Interviewer: The target is the chaperone NapD from Pseudomonadota: MSHEQTEDEGYIGCIVGAVVQLKPDTATETGQQLAACAGVEIHGEDEQSRLVITMEAATSKAALKLTEQIQNMDGVLSVTPVYQHCEENQQQDQQGGWKWR

The starting design is a 77-residue minibinder: NNNSNGAFARRVRARVRDQRRTMRRLIPAGKISPELERSFDDALDYLRRNPRISVRGGRRMLKDLQMRLQYGVIAAQ

Backbone model:
Amino acid sequence: MSHEQTEDEGYIGCIVGAVVQLKPDTATETGQQLAACAGVEIHGEDEQSRLVITMEAATSKAALKLTEQIQNMDGVLSVTPVYQHCEENQQQDQQGGWKWR
Amino acid sequence: NNNSNGAFARRVRARVRDQRRTMRRLIPAGKISPELERSFDDALDYLRRNPRISVRGGRRMLKDLQMRLQYGVIAAQ
């Protein structure tokens, strides 16, 4: 998979935090498949086969596609997004309270 | 070093503030751990002291805060 973008982008893109519930009986194999997904990092798991992950994608469309790919994995019971923000069309007006200096 | 301009740093800071606002919306105030609150305060202090941040550094900061937010939400349930 080649990138057509420059090597040093000044964009944040989309970062999505999610909890993934895996089927316990195949959790190790499914977790390995998740770790192999481009843009996915697994940060931890609990004793109930829930994984804390982050997903990175360049656009909101790519983030949605990645989420759907994960939801469709055989050993995945659910994907619950916790937070998503995308630079491209996800504007922010909530700068209250923050100031330079 | 093209990614060290102030525009990128401002976008990272705005995103950290948005994550903190989301934390306060998703987690009841009494259930937000001091450690989670401090994580956001530390990130904002770092950005104040370092008005230039690399793209890799900014993304790493945002992912770390995202991870901590997710654990905070789970703990509050």
């Amino acid at each position: 998979m080649s990138h057509e973008q420059t090597e040093d982008e000044g964009y944040i893109g989309c970062i999505v935090g999610a909890v993934v519930q895996l089927k316990p009986d195949t959790a190790t194999e499914t977790g390995q498949q998740l770790a192999a997904c481009a843009g996915v990092e697994i940060h931890g798991e609990d004793e109930q086969s829930r994984l804390v992950i982050t997903m990175e994608a360049a656009t909101s469309k790519a983030a949605l596609k990645l989420t759907e790919q994960i939801q469709n994995m055989d050993g995945v019971l659910s994907v619950t997004p916790v937070y998503q923000h995308c630079e491209e069309n996800q504007q922010q007006d909530q700068q209250g309270g923050w100031k330079w200096r | 070093n093209n990614n060290s301009n102030g525009a990128f740093a401002r976008r990272v800071r705005a995103r950290v503030r948005d994550q903190r606002r989301t934390m306060r919306r998703l987690i009841p105030a009494g259930k937000i751990s001091p450690e989670l609150e401090r994580s956001f305060d530390d990130a904002l202090d770092y950005l104040r002291r370092n008005p230039r941040i690399s793209v890799r550094g900014g993304r790493r900061m945002l992912k770390d805060l995202q991870m901590r937010l997710q654990y905070g939400v789970i703990a509050a349930q």

How does it sit?

Designer: Its first and third helices lie against NapD's strands and an adjoining loop. The first helix meets target Gly10, Ile12, Tyr83, His85 and Glu87, while the third runs across target Ile15, Gly17 and Val52 and pairs with Glu41 and Glu56. All structures and binding outcomes here are computed, not measured.

Interviewer: Binder Tyr71 rests on target Val52. What does p.Tyr71Phe do?

Designer: Predicted binding is about the same, so the starting design remains the incumbent. Phenylalanine touches target His43 as well as Val52, and the hydroxyl seems dispensable.

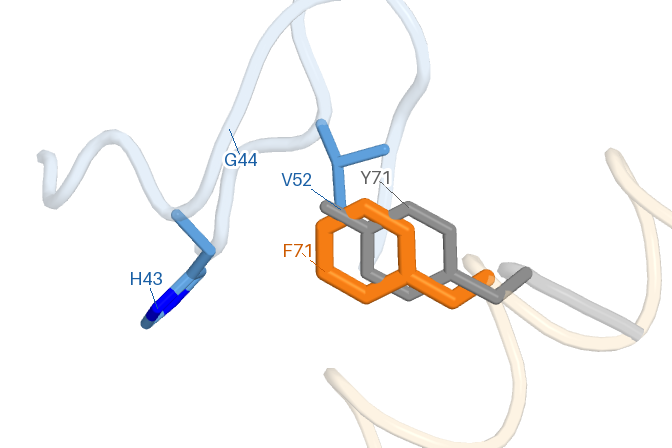
The p.Tyr71Phe site, with the old side chain in gray, the new one in orange, and target His43, Gly44 and Val52 in blue. Each close-up shows one of several predicted models, with close polar atoms joined by dashes; the text counts only contacts that most of the models share.

Interviewer: Binder Arg15 lies against target Tyr83 and His85, hydrogen-bonding to the latter's backbone. What about p.Arg15Val?

Designer: This is a far better predicted binder and becomes the incumbent. Valine keeps contact with His85, and binder Phe8 gains target Tyr11. A compact nonpolar side chain may let the helix settle more comfortably, outweighing the lost hydrogen bond.

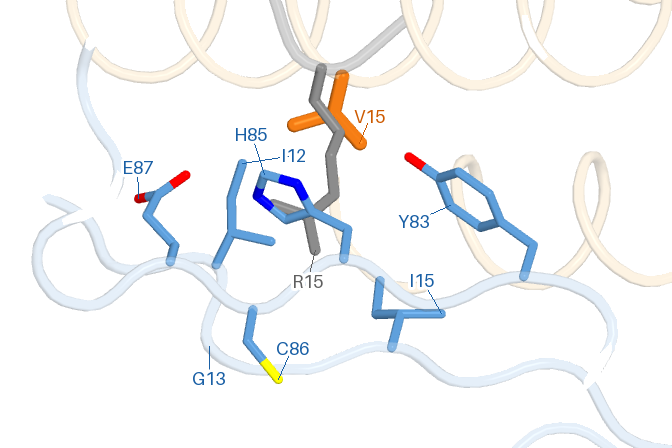
The p.Arg15Val substitution near target Ile12, Tyr83, His85 and Glu87.

Interviewer: That valine touches target His85, while binder Arg21 has no steady partner on NapD. How does p.Val15Tyr+p.Arg21Glu fare?

Designer: The pair gives a far poorer predicted binder. Tyrosine reaches target Ile12, His85 and Glu87, hydrogen-bonding to the last, and Glu21 stays out of the interface. Binder Phe8, Val12 and Asp18 each lose packing. The ring may crowd the helix, but its effect cannot be separated from the charge reversal.

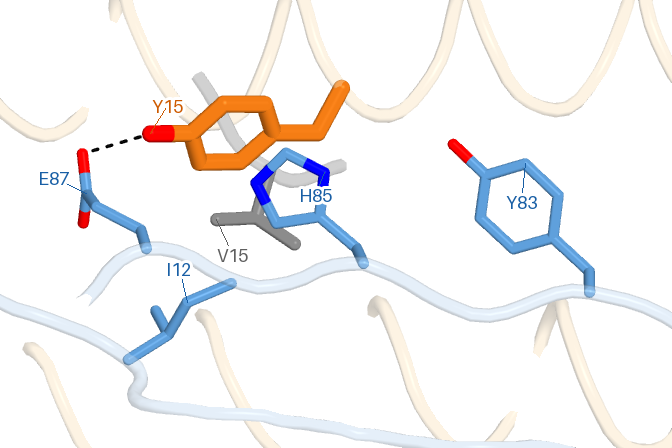
The p.Val15Tyr substitution beside target Ile12, Tyr83, His85 and Glu87.

Interviewer: Binder Asp18 both touches and hydrogen-bonds to target Tyr83. What happens with p.Asp18Tyr?

Designer: It is a far poorer predicted binder. The model cannot place it reliably, so there are no new contacts to interpret. Plausibly, a bulky ring cannot stand in for a short hydrogen-bond acceptor.

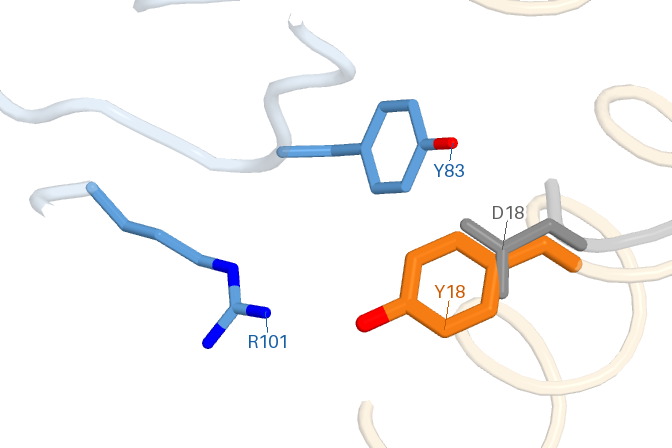
The p.Asp18Tyr substitution with target Tyr83 and Arg101.

Interviewer: Binder Arg11 bonds to the backbone of target Gly10 and forms a salt bridge with Glu87. And p.Arg11His?

Designer: That makes a poorer predicted binder. Histidine hydrogen-bonds to Glu87, but the salt bridge and the Gly10 bond disappear. Shorter and mostly uncharged, it probably cannot tie the two loop regions together.

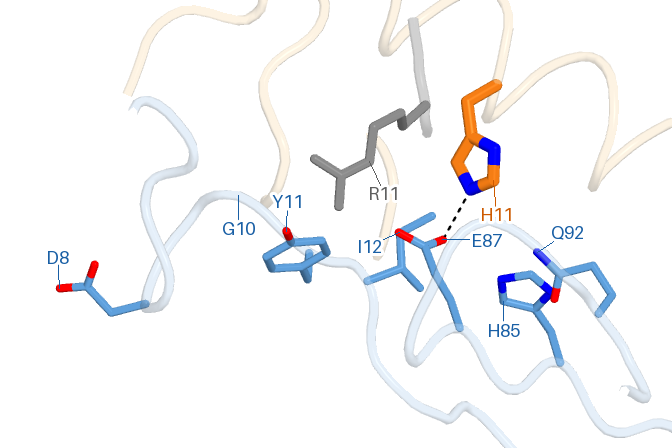
The p.Arg11His substitution near target Gly10, Ile12 and Glu87.

Interviewer: In the incumbent, binder Tyr71 touches target Val52 and bonds to the backbone of His43 and Gly44. What about p.Tyr71Leu?

Designer: The design is a poorer predicted binder. Leucine retains only Val52. Since phenylalanine was tolerated without a hydroxyl, the missing flat ring is the likelier cause.

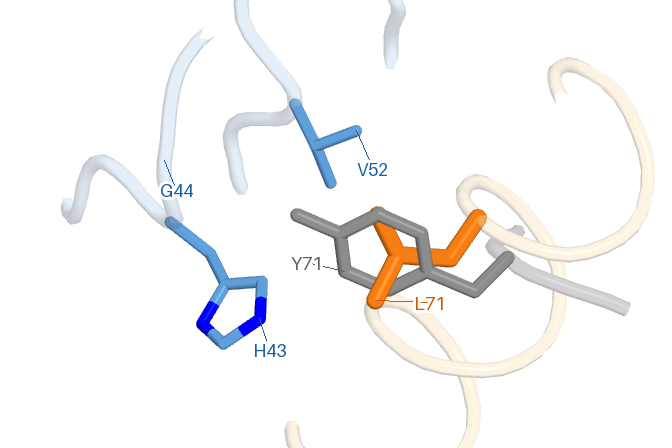
The p.Tyr71Leu substitution beside target His43, Gly44 and Val52.

Interviewer: Binder Gln70 contacts target Gly17, Val52 and Val82, with hydrogen bonds to the backbone of Ala18 and Ile53. How does p.Gln70Trp do?

Designer: It yields a far poorer predicted binder. Tryptophan lies on target Val19, Val52 and Val82 and makes neither bond. It may be too large for the gap between helix and sheet.

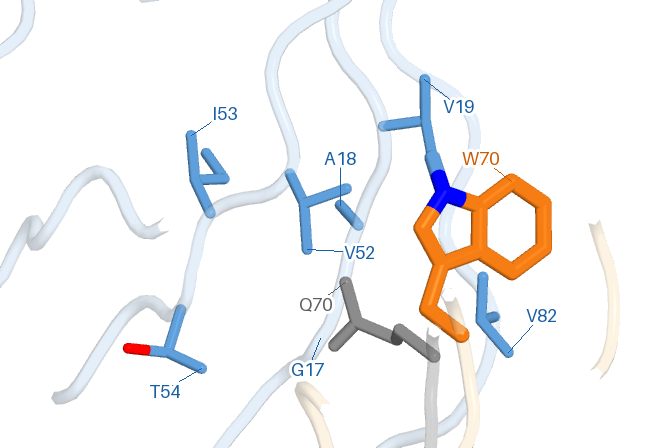
The p.Gln70Trp substitution among target Gly17, Val19, Val52 and Val82.

Interviewer: And p.Gln70Ala, replacing the same glutamine with the same contacts?

Designer: This is a better predicted binder, and it is carried forward. Alanine touches only target Val52, but binder Gln66 now hydrogen-bonds to the backbone of target Ile15 and Gly17. Alanine gives up both bonds too, so tryptophan's problem was probably bulk. A small residue seems to let the helix seat well.

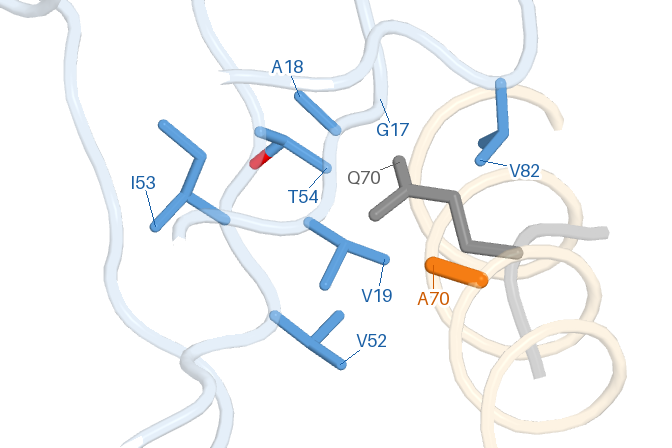
The p.Gln70Ala substitution facing target Gly17, Ala18, Val52 and Ile53.

Interviewer: Binder Leu62 nestles against target Ile12 and Ile15. What comes of p.Leu62Lys?

Designer: A poorer predicted binder, in a shifted pose. Lysine meets target His85 and pairs with Glu87, while binder Arg11 loses its links to target Gly10 and Glu87. The charge probably suits the two isoleucines badly and competes with Arg11.

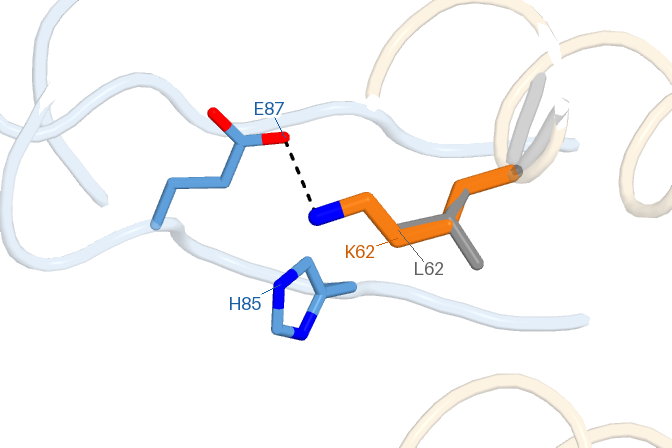
The p.Leu62Lys substitution near target His85 and Glu87, with the old binder laid onto the new pose.

Interviewer: Binder Lys63 forms salt bridges with target Glu41 and Glu56 and leans on Thr54. What about p.Lys63Phe?

Designer: The result is a far poorer predicted binder. Phenylalanine touches target Ile15 and Glu56 but cannot form either bridge, which likely leaves this acidic patch without a countercharge.

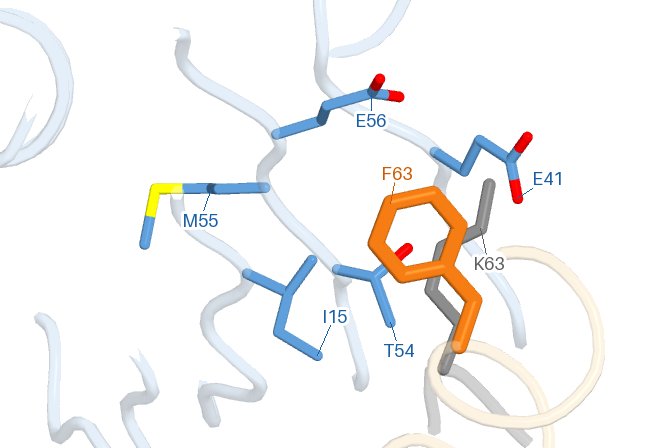
The p.Lys63Phe substitution beside target Ile15, Glu41, Thr54 and Glu56.

Interviewer: Binder Met67 covers target His43 and Val52. Does p.Met67Phe change anything?

Designer: It is an equally good predicted binder, or nearly so, and the incumbent stays. The ring keeps His43 and drops Val52, suggesting some latitude in nonpolar shape here.

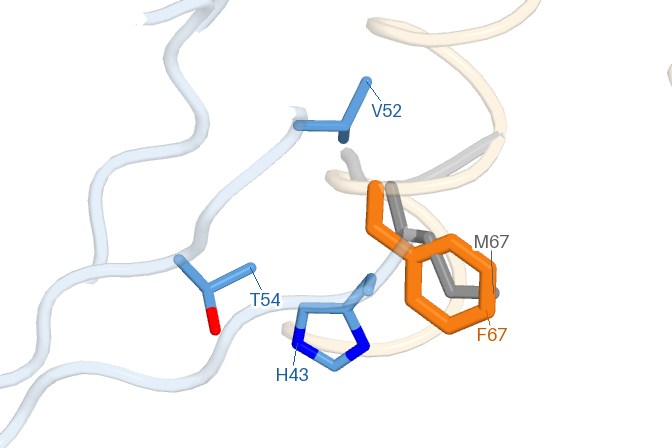
The p.Met67Phe substitution near target His43, Val52 and Thr54.

Interviewer: Binder Gly72 has no lasting contact with NapD. What does p.Gly72Ala do?

Designer: It gives a better predicted binder, the new incumbent. Alanine does not touch the target either, though binder Val12 regains target Ile12. The contacts hardly explain the gain. Alanine favors helices more than glycine does, so it may steady the third helix.

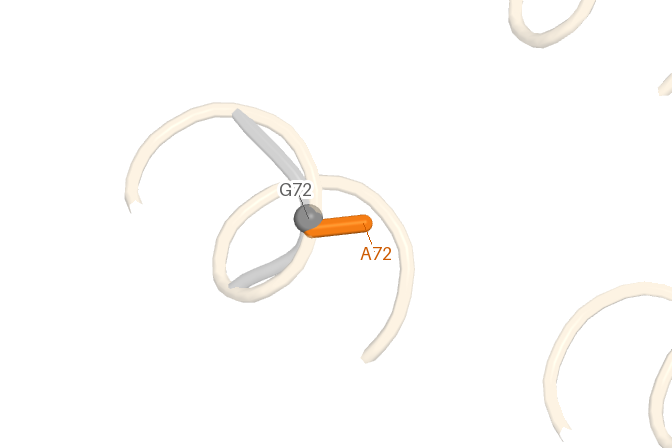
The p.Gly72Ala substitution, with no target residue close enough to be drawn.

Interviewer: Binder Gln66 lies along target Ile15, Val16, Gly17 and Tyr83, bonding to the backbone of Ile15 and Gly17. And p.Gln66Tyr?

Designer: That design is a far poorer predicted binder. Tyrosine touches the same residues but makes neither hydrogen bond. Glutamine's amide can both donate and accept, which presumably suits this exposed backbone better than a ring.

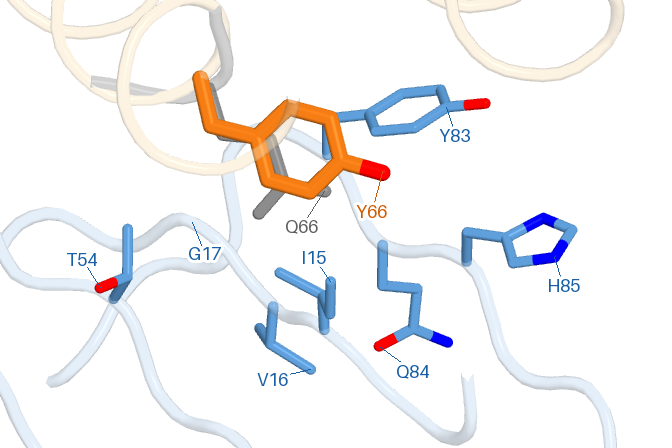
The p.Gln66Tyr substitution along target Ile15, Val16, Gly17 and Tyr83.

Interviewer: Binder Val12 sits against target Ile12. How about p.Val12Leu?

Designer: Predicted binding is essentially unchanged, and valine stays. Leucine only grazes Ile12, while binder Arg59 picks up that residue and binder Leu26 and Ala70 reach target Val82. These changes may offset one another.

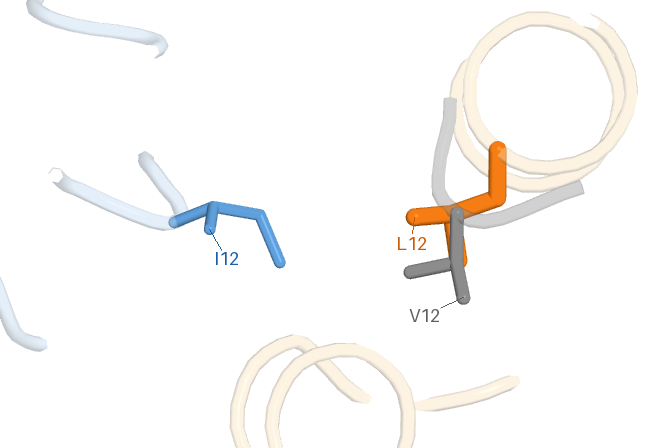
The p.Val12Leu substitution beside target Ile12.

Interviewer: Binder Asp18 still has its packing and hydrogen bond with target Tyr83. What does p.Asp18Glu give?

Designer: A poorer predicted binder. Glutamate keeps the bond but loses the packing, and binder Ile74 and Gln77 let go of target Arg50. With the charge unchanged, side-chain length seems to matter.

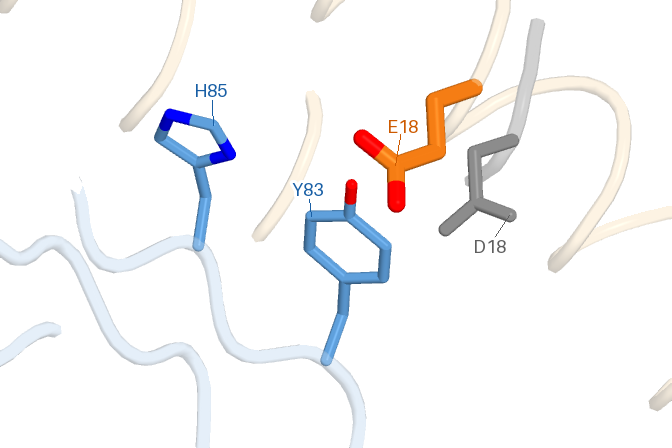
The p.Asp18Glu substitution near target Tyr83 and His85.

Interviewer: Binder Gln19 touches target Tyr83, and binder Tyr71 lies on target His43 and Val52 while bonding to the backbone of His43 and Gly44. What about p.Gln19Ile+p.Tyr71Phe?

Designer: Together they make a better predicted binder, and both are kept. Isoleucine rests on Tyr83, and phenylalanine covers His43, Gly44 and Val52. Binder Gln66 trades its bond to target Gly17 for one to the Tyr83 backbone. A nonpolar neighbor may suit the Tyr83 ring, but p.Tyr71Phe alone was neutral only in a different background, so neither substitution can take the credit.

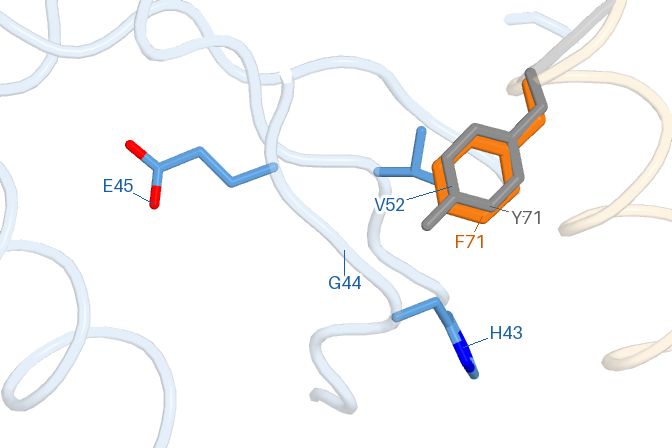
The p.Tyr71Phe substitution beside target His43, Gly44 and Val52.

Interviewer: Binder Ile19 now contacts target Tyr83, and binder Ala70 contacts target Val52. How does p.Ile19Lys+p.Ala70Val fare?

Designer: It is a far poorer predicted binder. Lysine still touches Tyr83 and valine adds target Gly17 and Val82, but binder Gln66 loses its bond to target Ile15. Valine might crowd the sheet, or lysine might suit the ring less well; this pair cannot distinguish them.

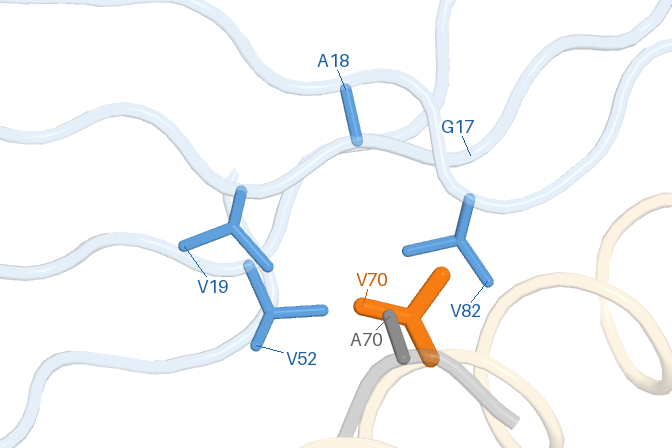
The p.Ala70Val substitution facing target Gly17, Val52 and Val82.

Interviewer: Which design is best overall?

Designer: The one carrying p.Arg15Val+p.Gln19Ile+p.Gln70Ala+p.Tyr71Phe+p.Gly72Ala. It is a far better predicted binder than the start, with a confidently modelled interface.

Its sequence is: NNNSNGAFARRVRAVVRDIRRTMRRLIPAGKISPELERSFDDALDYLRRNPRISVRGGRRMLKDLQMRLAFAVIAAQ

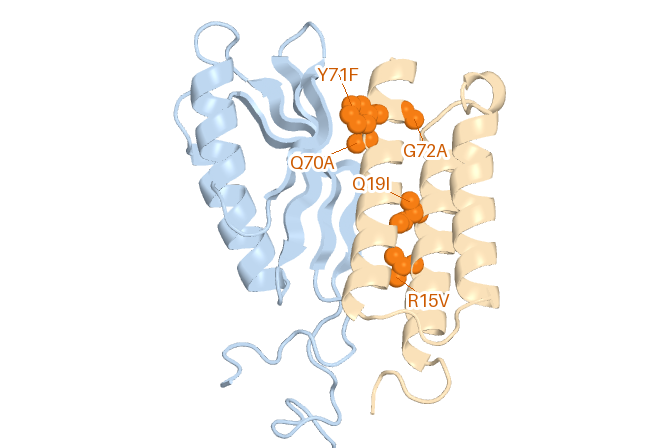
The whole final complex, with the target in pale blue, the binder in pale orange, and side chains that differ from the start as orange spheres.

Interviewer: What does NapD want from a binder?

Designer: The predictions favor a close nonpolar fit, held by well-placed polar groups. On the binder's first helix, that means Arg11 spanning target Gly10 and Glu87, a compact valine at 15 against target Tyr83 and His85, and a short Asp18 bonding to target Tyr83, perhaps helped by Ile19.

On the binder's third helix, they favor nonpolar Leu62 on target Ile12 and Ile15, positive Lys63 at target Glu41 and Glu56, and the Gln66 amide on the target's backbone. Binder position 70 does best small, 71 aromatic over target His43 and Val52, and 72 as helix-friendly alanine. Positions 12 and 67 allow some nonpolar variation.

The predictions argue against rings at binder positions 18, 63, 66 and 70, a positive charge at 62, a shorter residue at 11 and a longer one at 18. Reaching more of the target is not enough, since two of the gains come from smaller side chains that give up hydrogen bonds.